Client: How does a binder cover a site that mixes greasy side chains, such as leucine, methionine and tryptophan, with charged arginines and glutamates? The target is an IrrE N-terminal-like domain-containing protein from unclassified Candidatus Bathyarchaeota, possibly just one domain of it.

Target sequence: MVRALHFVQRLRLFELLPFKAPTRPFTDCFGGLEKVEAVRQIFGERTEEVLRNLRVEFTWMRGYMRVSNVDGHLIVSSYYVNNGDKVDVYLDLIHELVHVKQFIEGKKLFDSDYSYAERPTEVQAYQHAVEEARRLGLSDERICKYLKTEWMSNESLKQLARVLKVKCPH

Starting minibinder, 86 residues: MDYFEEIEEATLEAVREEKDELSQEQAFEAVYRLMILLAPELREEAESEEEYQEMLDELLKVARRVFRKIPEIYGSDQPYPGWEDN

Co-folded model of the target and the binder:
Amino acid sequence: MVRALHFVQRLRLFELLPFKAPTRPFTDCFGGLEKVEAVRQIFGERTEEVLRNLRVEFTWMRGYMRVSNVDGHLIVSSYYVNNGDKVDVYLDLIHELVHVKQFIEGKKLFDSDYSYAERPTEVQAYQHAVEEARRLGLSDERICKYLKTEWMSNESLKQLARVLKVKCPH
Amino acid sequence: MDYFEEIEEATLEAVREEKDELSQEQAFEAVYRLMILLAPELREEAESEEEYQEMLDELLKVARRVFRKIPEIYGSDQPYPGWEDN
Repeated sequence: MVRALHFVQRLRLFELLPFKAPTRPFTDCFGGLEKVEAVRQIFGERTEEVLRNLRVEFTWMRGYMRVSNVDGHLIVSSYYVNNGDKVDVYLDLIHELVHVKQFIEGKKLFDSDYSYAERPTEVQAYQHAVEEARRLGLSDERICKYLKTEWMSNESLKQLARVLKVKCPH
Repeated sequence: MDYFEEIEEATLEAVREEKDELSQEQAFEAVYRLMILLAPELREEAESEEEYQEMLDELLKVARRVFRKIPEIYGSDQPYPGWEDN
């Protein structure tokens, strides 16, 4: 019971930045999204091209989804996709695809000049997800449940909901 | 101190030692990659598949705690925006 500890003690974190995990084509993992109106609103005429070139990393770590700041590929928790609420997973795909567009446009996805709930890139991504949630007929209560994550404080959730015009209880 | 607490402390110490060489974003990404690379090390240590899965559950708890502490180490109140479970 010492291999993992010694691994941590021997390496500098800087040396890990070049490491790349294996990826798969997005279209092999999530079929049919190129025909979804919400996705076409994100990428326009480039929808098929972007999705065809998009790569996905599946991870054992339990989380949700994110876009790599290095090369713009999608990182997805296998646990979340297999065990999460399917509507939440779909809305998160919409959210992260907005981040793919933002990456392609050269925007900074991490911007310390803003709190998370006020960051323009996050607000834009959530706006697309919330618009899709409303198109699906979800209530404000259900949308608020989607927005609430275990790491988000009640204050941050209220701020985000206000910006997105979602009425959260309390 | 149990094994995963030692891993957590060693990881946090690495972040503290390298914070002047890594941006907050780079520290988060490096720790993420570390967790990916630690999984095969734990597989080599485990005596059964059940023990391996238990070890991964503990490593996930370590990762979550470390991700929450990175902003503190950098004097920041900004969570990492690309991973909402952090």

Consultant: It needs nonpolar surface against the former and polar partners for the latter. Every structure and binding change here is computed, not measured. Each candidate is compared with the parent, the best design so far.

Client: Binder Gln26, in helix 2, rests against target Leu17. Does Q26R reduce predicted binding?

Consultant: No, it holds. Arginine keeps the Leu17 contact, probably because either side chain can lay its methylene groups against a leucine. The parent stays.

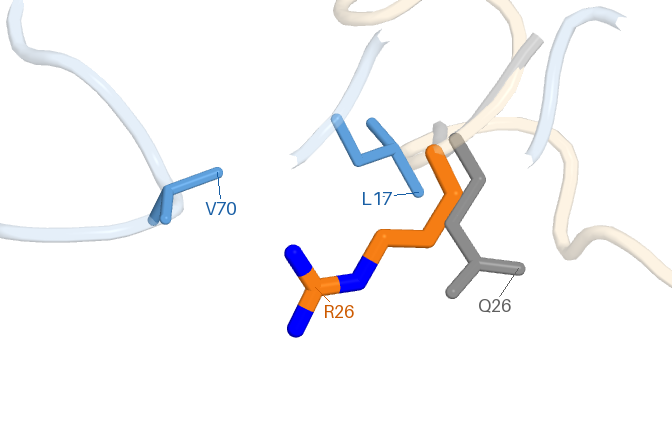
Q26R with target Leu17 and Val70; close-ups show the old side chain in gray, the new one in orange and target residues in blue. Throughout, dashed lines are the polar contacts of just the one model drawn; the text goes by what most predictions agree on, which may be fewer bonds.

Client: Binder Ala63, in helix 3, only grazes target Met61. Does the A63L candidate gain or lose affinity?

Consultant: It loses predicted affinity. Leucine does reach Met61, but binder Tyr3 gives up hydrogen bonds to the target backbone. The extra bulk may disturb the fit, though the contacts don't settle the cause.

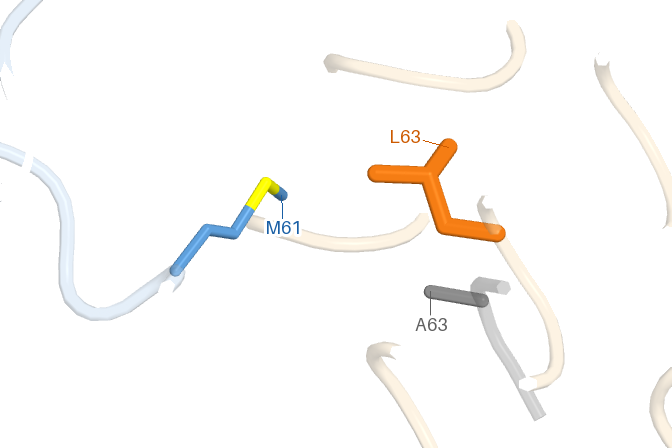
A63L beside target Met61.

Client: Binder Glu29, in helix 2, forms a salt bridge with target Arg66. Is E29F a stronger binder or a weaker one?

Consultant: A weaker one, by prediction. Phenylalanine settles against target Val70 but cannot pair with Arg66. The nonpolar contact apparently fails to repay the lost charge pairing, even with a new salt bridge from binder Arg33 to target Glu57.

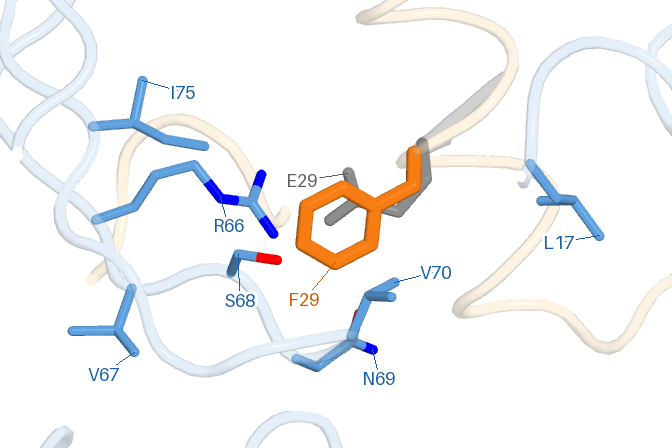
E29F with target residues including Arg66, Val70 and Ile75.

Client: Binder Tyr3, in helix 1, lies against the target's N-terminal stretch and hydrogen-bonds to its backbone from Val2 to Leu5. True or false: Y3W would cost some binding.

Consultant: False; predicted binding is retained. Tryptophan touches target Met1, Val2 and Leu5 without those hydrogen bonds, while binder Phe4 and Leu42 pick up Met1. This end of the target seems able to rearrange. The parent keeps tyrosine.

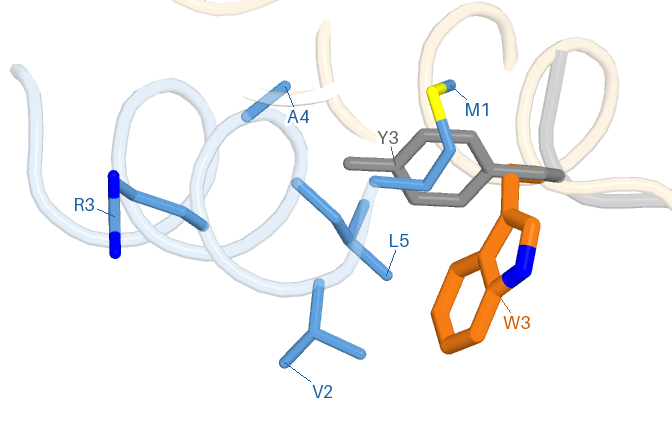
Y3W with target Met1 through Leu5.

Client: Y3D replaces that same ring with a small acid. How would you characterise the outcome?

Consultant: Binding is predicted to be essentially unchanged. Aspartate touches only target Met1, and binder Phe4 and Leu42 again move onto that residue. Despite its extensive contacts, the tyrosine looks replaceable, perhaps because its neighbours compensate.

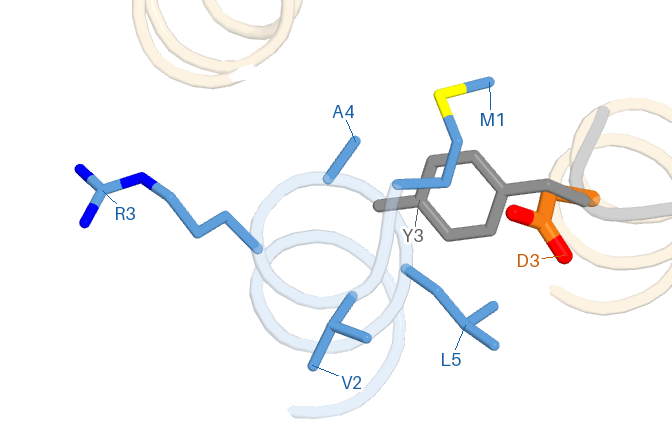
Y3D with target Met1 through Leu5.

Client: Binder Leu38, in helix 2, nestles against target Ala4, Phe7 and Val8. If we swap in L38Y, does the binder hold on any differently?

Consultant: Yes, its modelled hold weakens. Tyrosine keeps only Val8, and binder Tyr3 loses backbone hydrogen bonds nearby. A long, rigid ring with a hydroxyl probably fits this nonpolar face of the target helix less well than branched leucine.

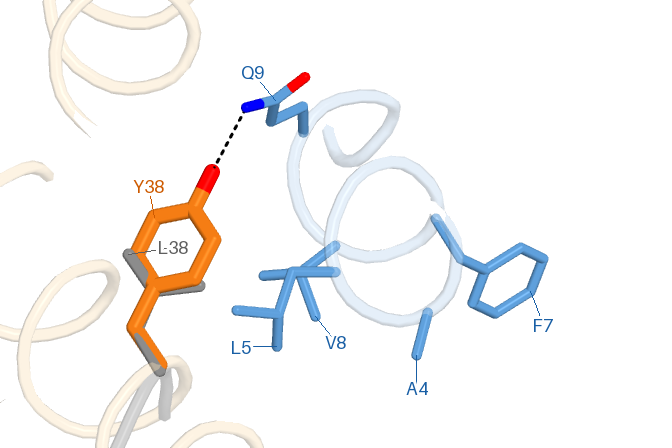
L38Y with target residues including Ala4, Phe7 and Val8.

Client: Binder Tyr32, in helix 2, hydrogen-bonds to target Glu57 and sits against Met61 and Ile75. Does Y32M reduce binding?

Consultant: Yes, the predicted loss is large. Methionine finds no lasting contact with the target, and the binder shifts position. Tyrosine offers both a flat nonpolar face and a hydrogen-bond donor, and flexible methionine apparently substitutes for neither.

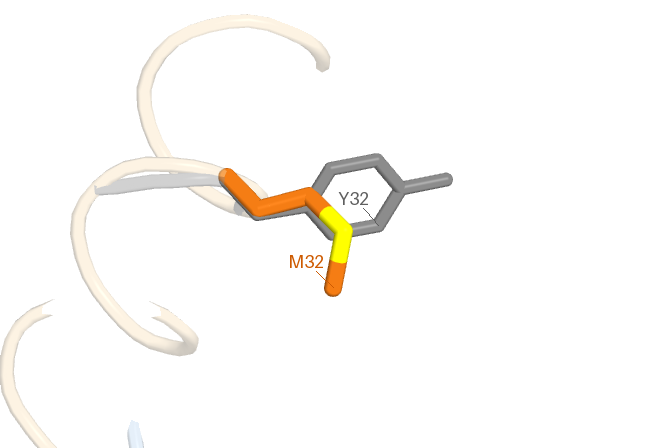
Y32M, with the old binder overlaid on the new pose and no target residue near enough to draw.

Client: Binder Glu45, in helix 2, touches target Met1 and Arg3 and hydrogen-bonds to the backbone from Val2 to Ala4. Does E45R gain or lose affinity?

Consultant: Neither; computed affinity is conserved, and the parent stays. Arginine keeps only the Met1 contact. Tolerance of a charge reversal suggests that hydrogen bonds to the target's N-terminus contribute little overall.

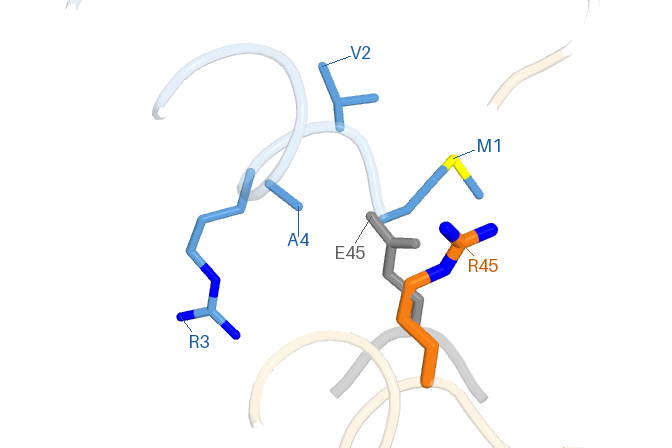
E45R with target Met1 through Ala4.

Client: Binder Met35, in helix 2, leans on target Met61. Which better describes M35R, stronger or weaker?

Consultant: Far weaker in the prediction, and no reliable bound arrangement emerges, so I can't describe the arginine's contacts. One plausible explanation is the cost of burying a charge where two methionines meet.

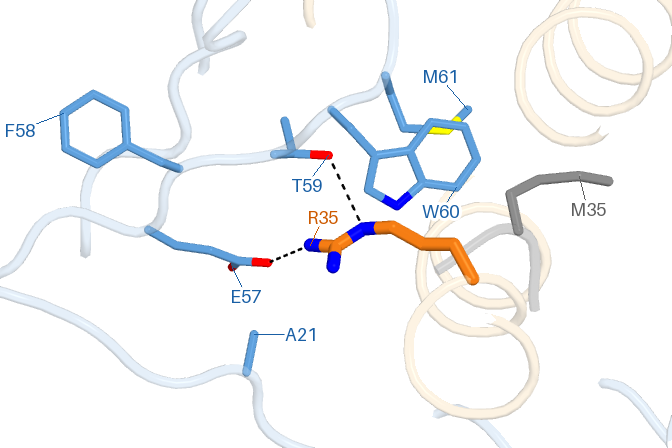
M35R with target residues including Thr59, Trp60 and Met61.

Client: Binder Glu6, in helix 1, touches target Leu5. True or false: E6F would cost some binding.

Consultant: False; binding is expected to stay about level. Phenylalanine contacts target Leu5 and Gln9, while binder Tyr3 loses some backbone hydrogen bonds. Extra nonpolar surface here seems to bring no net benefit, so the parent stands.

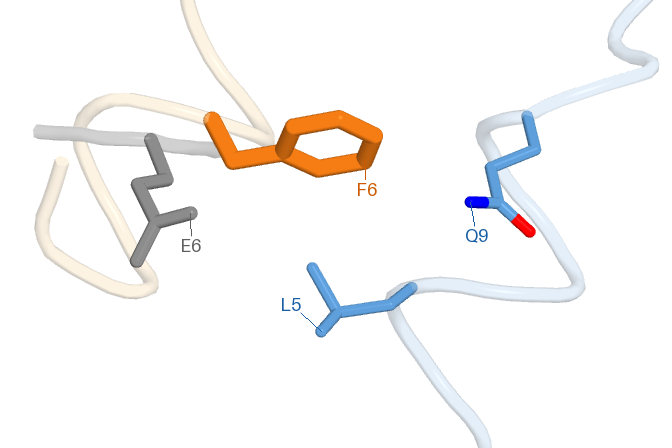
E6F with target Leu5 and Gln9.

Client: Back at binder Tyr32, with its target partners Glu57, Met61 and Ile75, what is the outcome of Y32E?

Consultant: Predicted binding is impaired, though less than with methionine. Glutamate forms a salt bridge with target Arg66 but abandons the tyrosine's partners. That bridge may soften the loss, yet both substitutions suggest that this spot wants the ring and its hydroxyl.

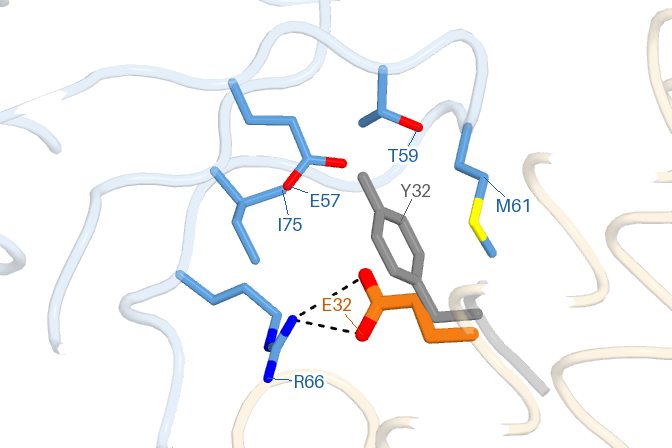
Y32E with target residues including Glu57, Met61, Arg66 and Ile75.

Client: Binder Pro79, in the C-terminal loop, rests on target Tyr116 and Trp151. With P79K, does the binder hold on any differently?

Consultant: Not really; the prediction is much as before. Lysine leaves both rings and only brushes target Phe110. Proline often stacks well on aromatics, but that pairing appears dispensable here. The parent is unchanged.

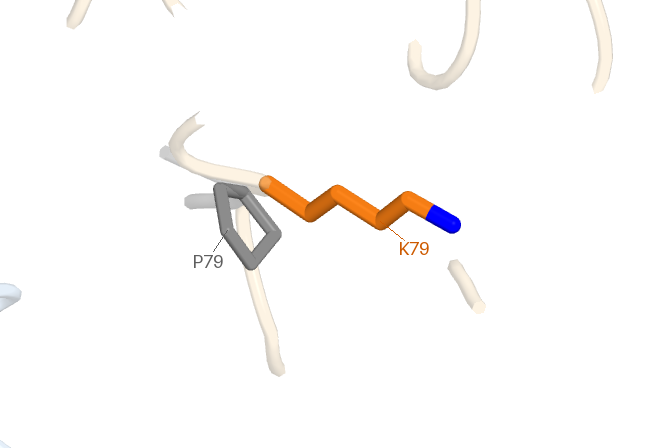
P79K, with the old binder overlaid on the new pose and no target residue near enough to draw.

Client: Binder Trp83, in the same loop, contacts target Thr59, Gly63 and Arg66. Does W83F reduce binding?

Consultant: No, it increases predicted binding. Phenylalanine keeps Thr59 and Arg66, leaves Gly63, and reaches target Met61 and Ile75. The smaller ring probably seats better against these nonpolar side chains. This candidate becomes the parent.

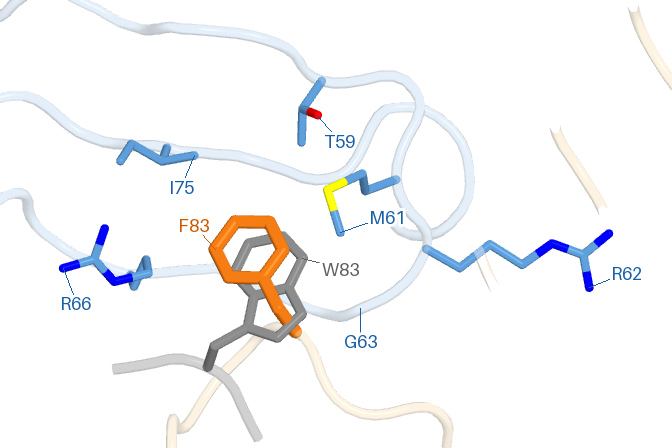
W83F, with the old binder overlaid on the new pose, near target Thr59, Met61, Arg66 and Ile75.

Client: Binder Glu41, in helix 2, forms a salt bridge with target Arg3 and touches Ala4 and Phe7. Does E41D gain or lose affinity against the new parent?

Consultant: Neither, according to the prediction. The shorter aspartate still touches Arg3 and Ala4 but loses Phe7 and the salt bridge. Binder Glu44 pairs with Arg3 instead, which may compensate. The mutation is not kept.

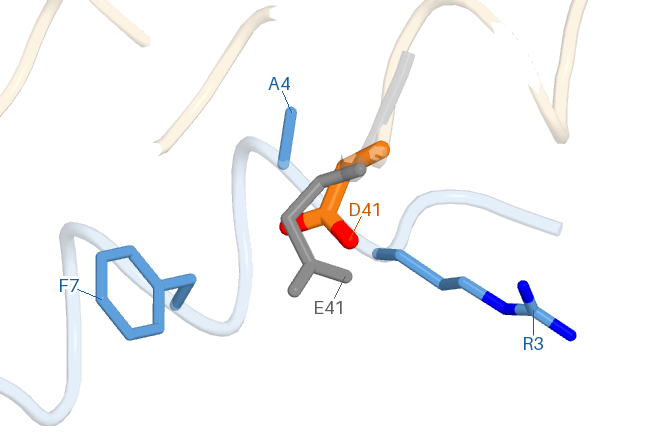
E41D with target Arg3, Ala4 and Phe7.

Client: In this parent, binder Tyr3 touches target Met1, Val2 and Leu5 and still bonds to the nearby backbone. Is Y3D stronger or weaker on this background?

Consultant: Neither; it is modelled as binding equivalently. Aspartate again keeps only Met1, which binder Phe4 and Leu42 also take up. That supports reading position 3 as permissive. The parent stays.

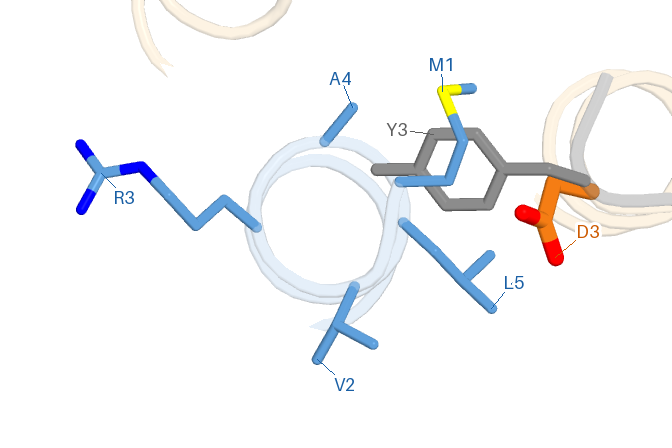
Y3D on the W83F background, with target Met1 through Leu5.

Client: Binder Glu84, in the C-terminal loop, lies against target Trp151. True or false: E84S would cost some binding.

Consultant: False; it gains predicted binding and becomes the parent, retaining W83F. Ser84 leaves Trp151, touches the target's Tyr80, and forms a backbone-to-backbone hydrogen bond with target Gly63. Since that bond doesn't use the serine hydroxyl, the benefit may come from a small, uncharged residue letting the loop settle differently.

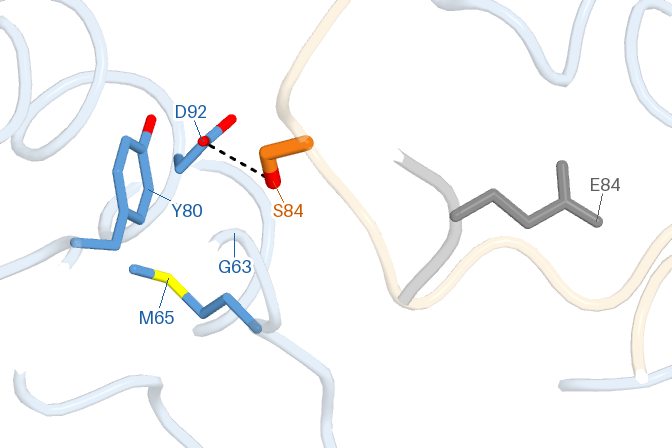
E84S, with the old binder overlaid on the new pose, near target Gly63, Met65, Tyr80 and Asp92.

Client: Binder Leu60, in helix 3, lies along target Trp60, Met61 and Arg62. How would you characterise L60D?

Consultant: Predicted binding is about the same. Aspartate loses Met61 but still touches Trp60 and Arg62, and hydrogen-bonds to the Arg62 backbone. Binder Gln53 and Arg64 also gain hydrogen bonds to this target loop, so polar contacts plausibly offset the lost packing. The parent keeps leucine.

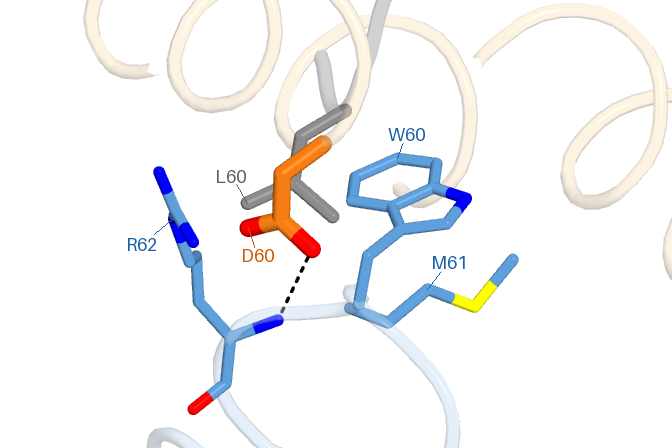
L60D with target Trp60, Met61 and Arg62.

Client: Which design comes out best overall?

Consultant: The one carrying W83F and E84S. It is predicted to bind far better than the start, with a confidently modelled interface in which binder Phe83 now rests on target Met61 and Tyr64.

Final sequence: MDYFEEIEEATLEAVREEKDELSQEQAFEAVYRLMILLAPELREEAESEEEYQEMLDELLKVARRVFRKIPEIYGSDQPYPGFSDN

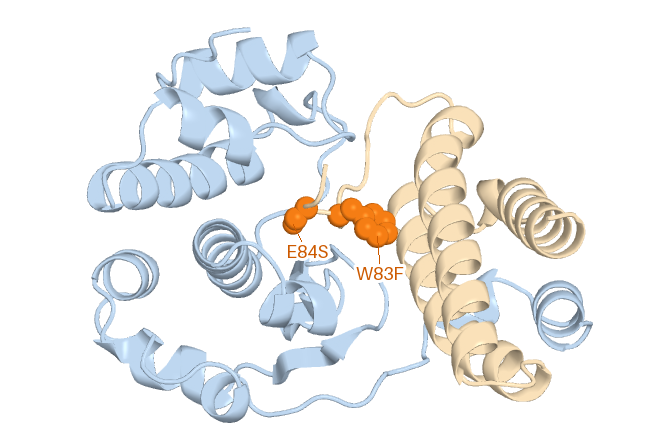
The whole final complex, with the target in pale blue, the binder in pale orange and the side chains that differ from the start as orange spheres.

Client: So what does this target want from a binder?

Consultant: The predictions favor a core on binder helix 2: an acid at 29 for target Arg66, tyrosine at 32 for Glu57 and Met61, uncharged methionine at 35 beside Trp60 and Met61, and leucine at 38 for Ala4, Phe7 and Val8. In the C-terminal loop, they favor phenylalanine over tryptophan at 83 and small serine over glutamate at 84.

Binder positions 3, 6, 26, 41, 45, 60 and 79 tolerate the mutations tried without predicted gain. The predictions argue against removing the ring at 32, putting a positive charge at 35, trading the acid at 29 for an aromatic, or adding bulk at 38 or 63.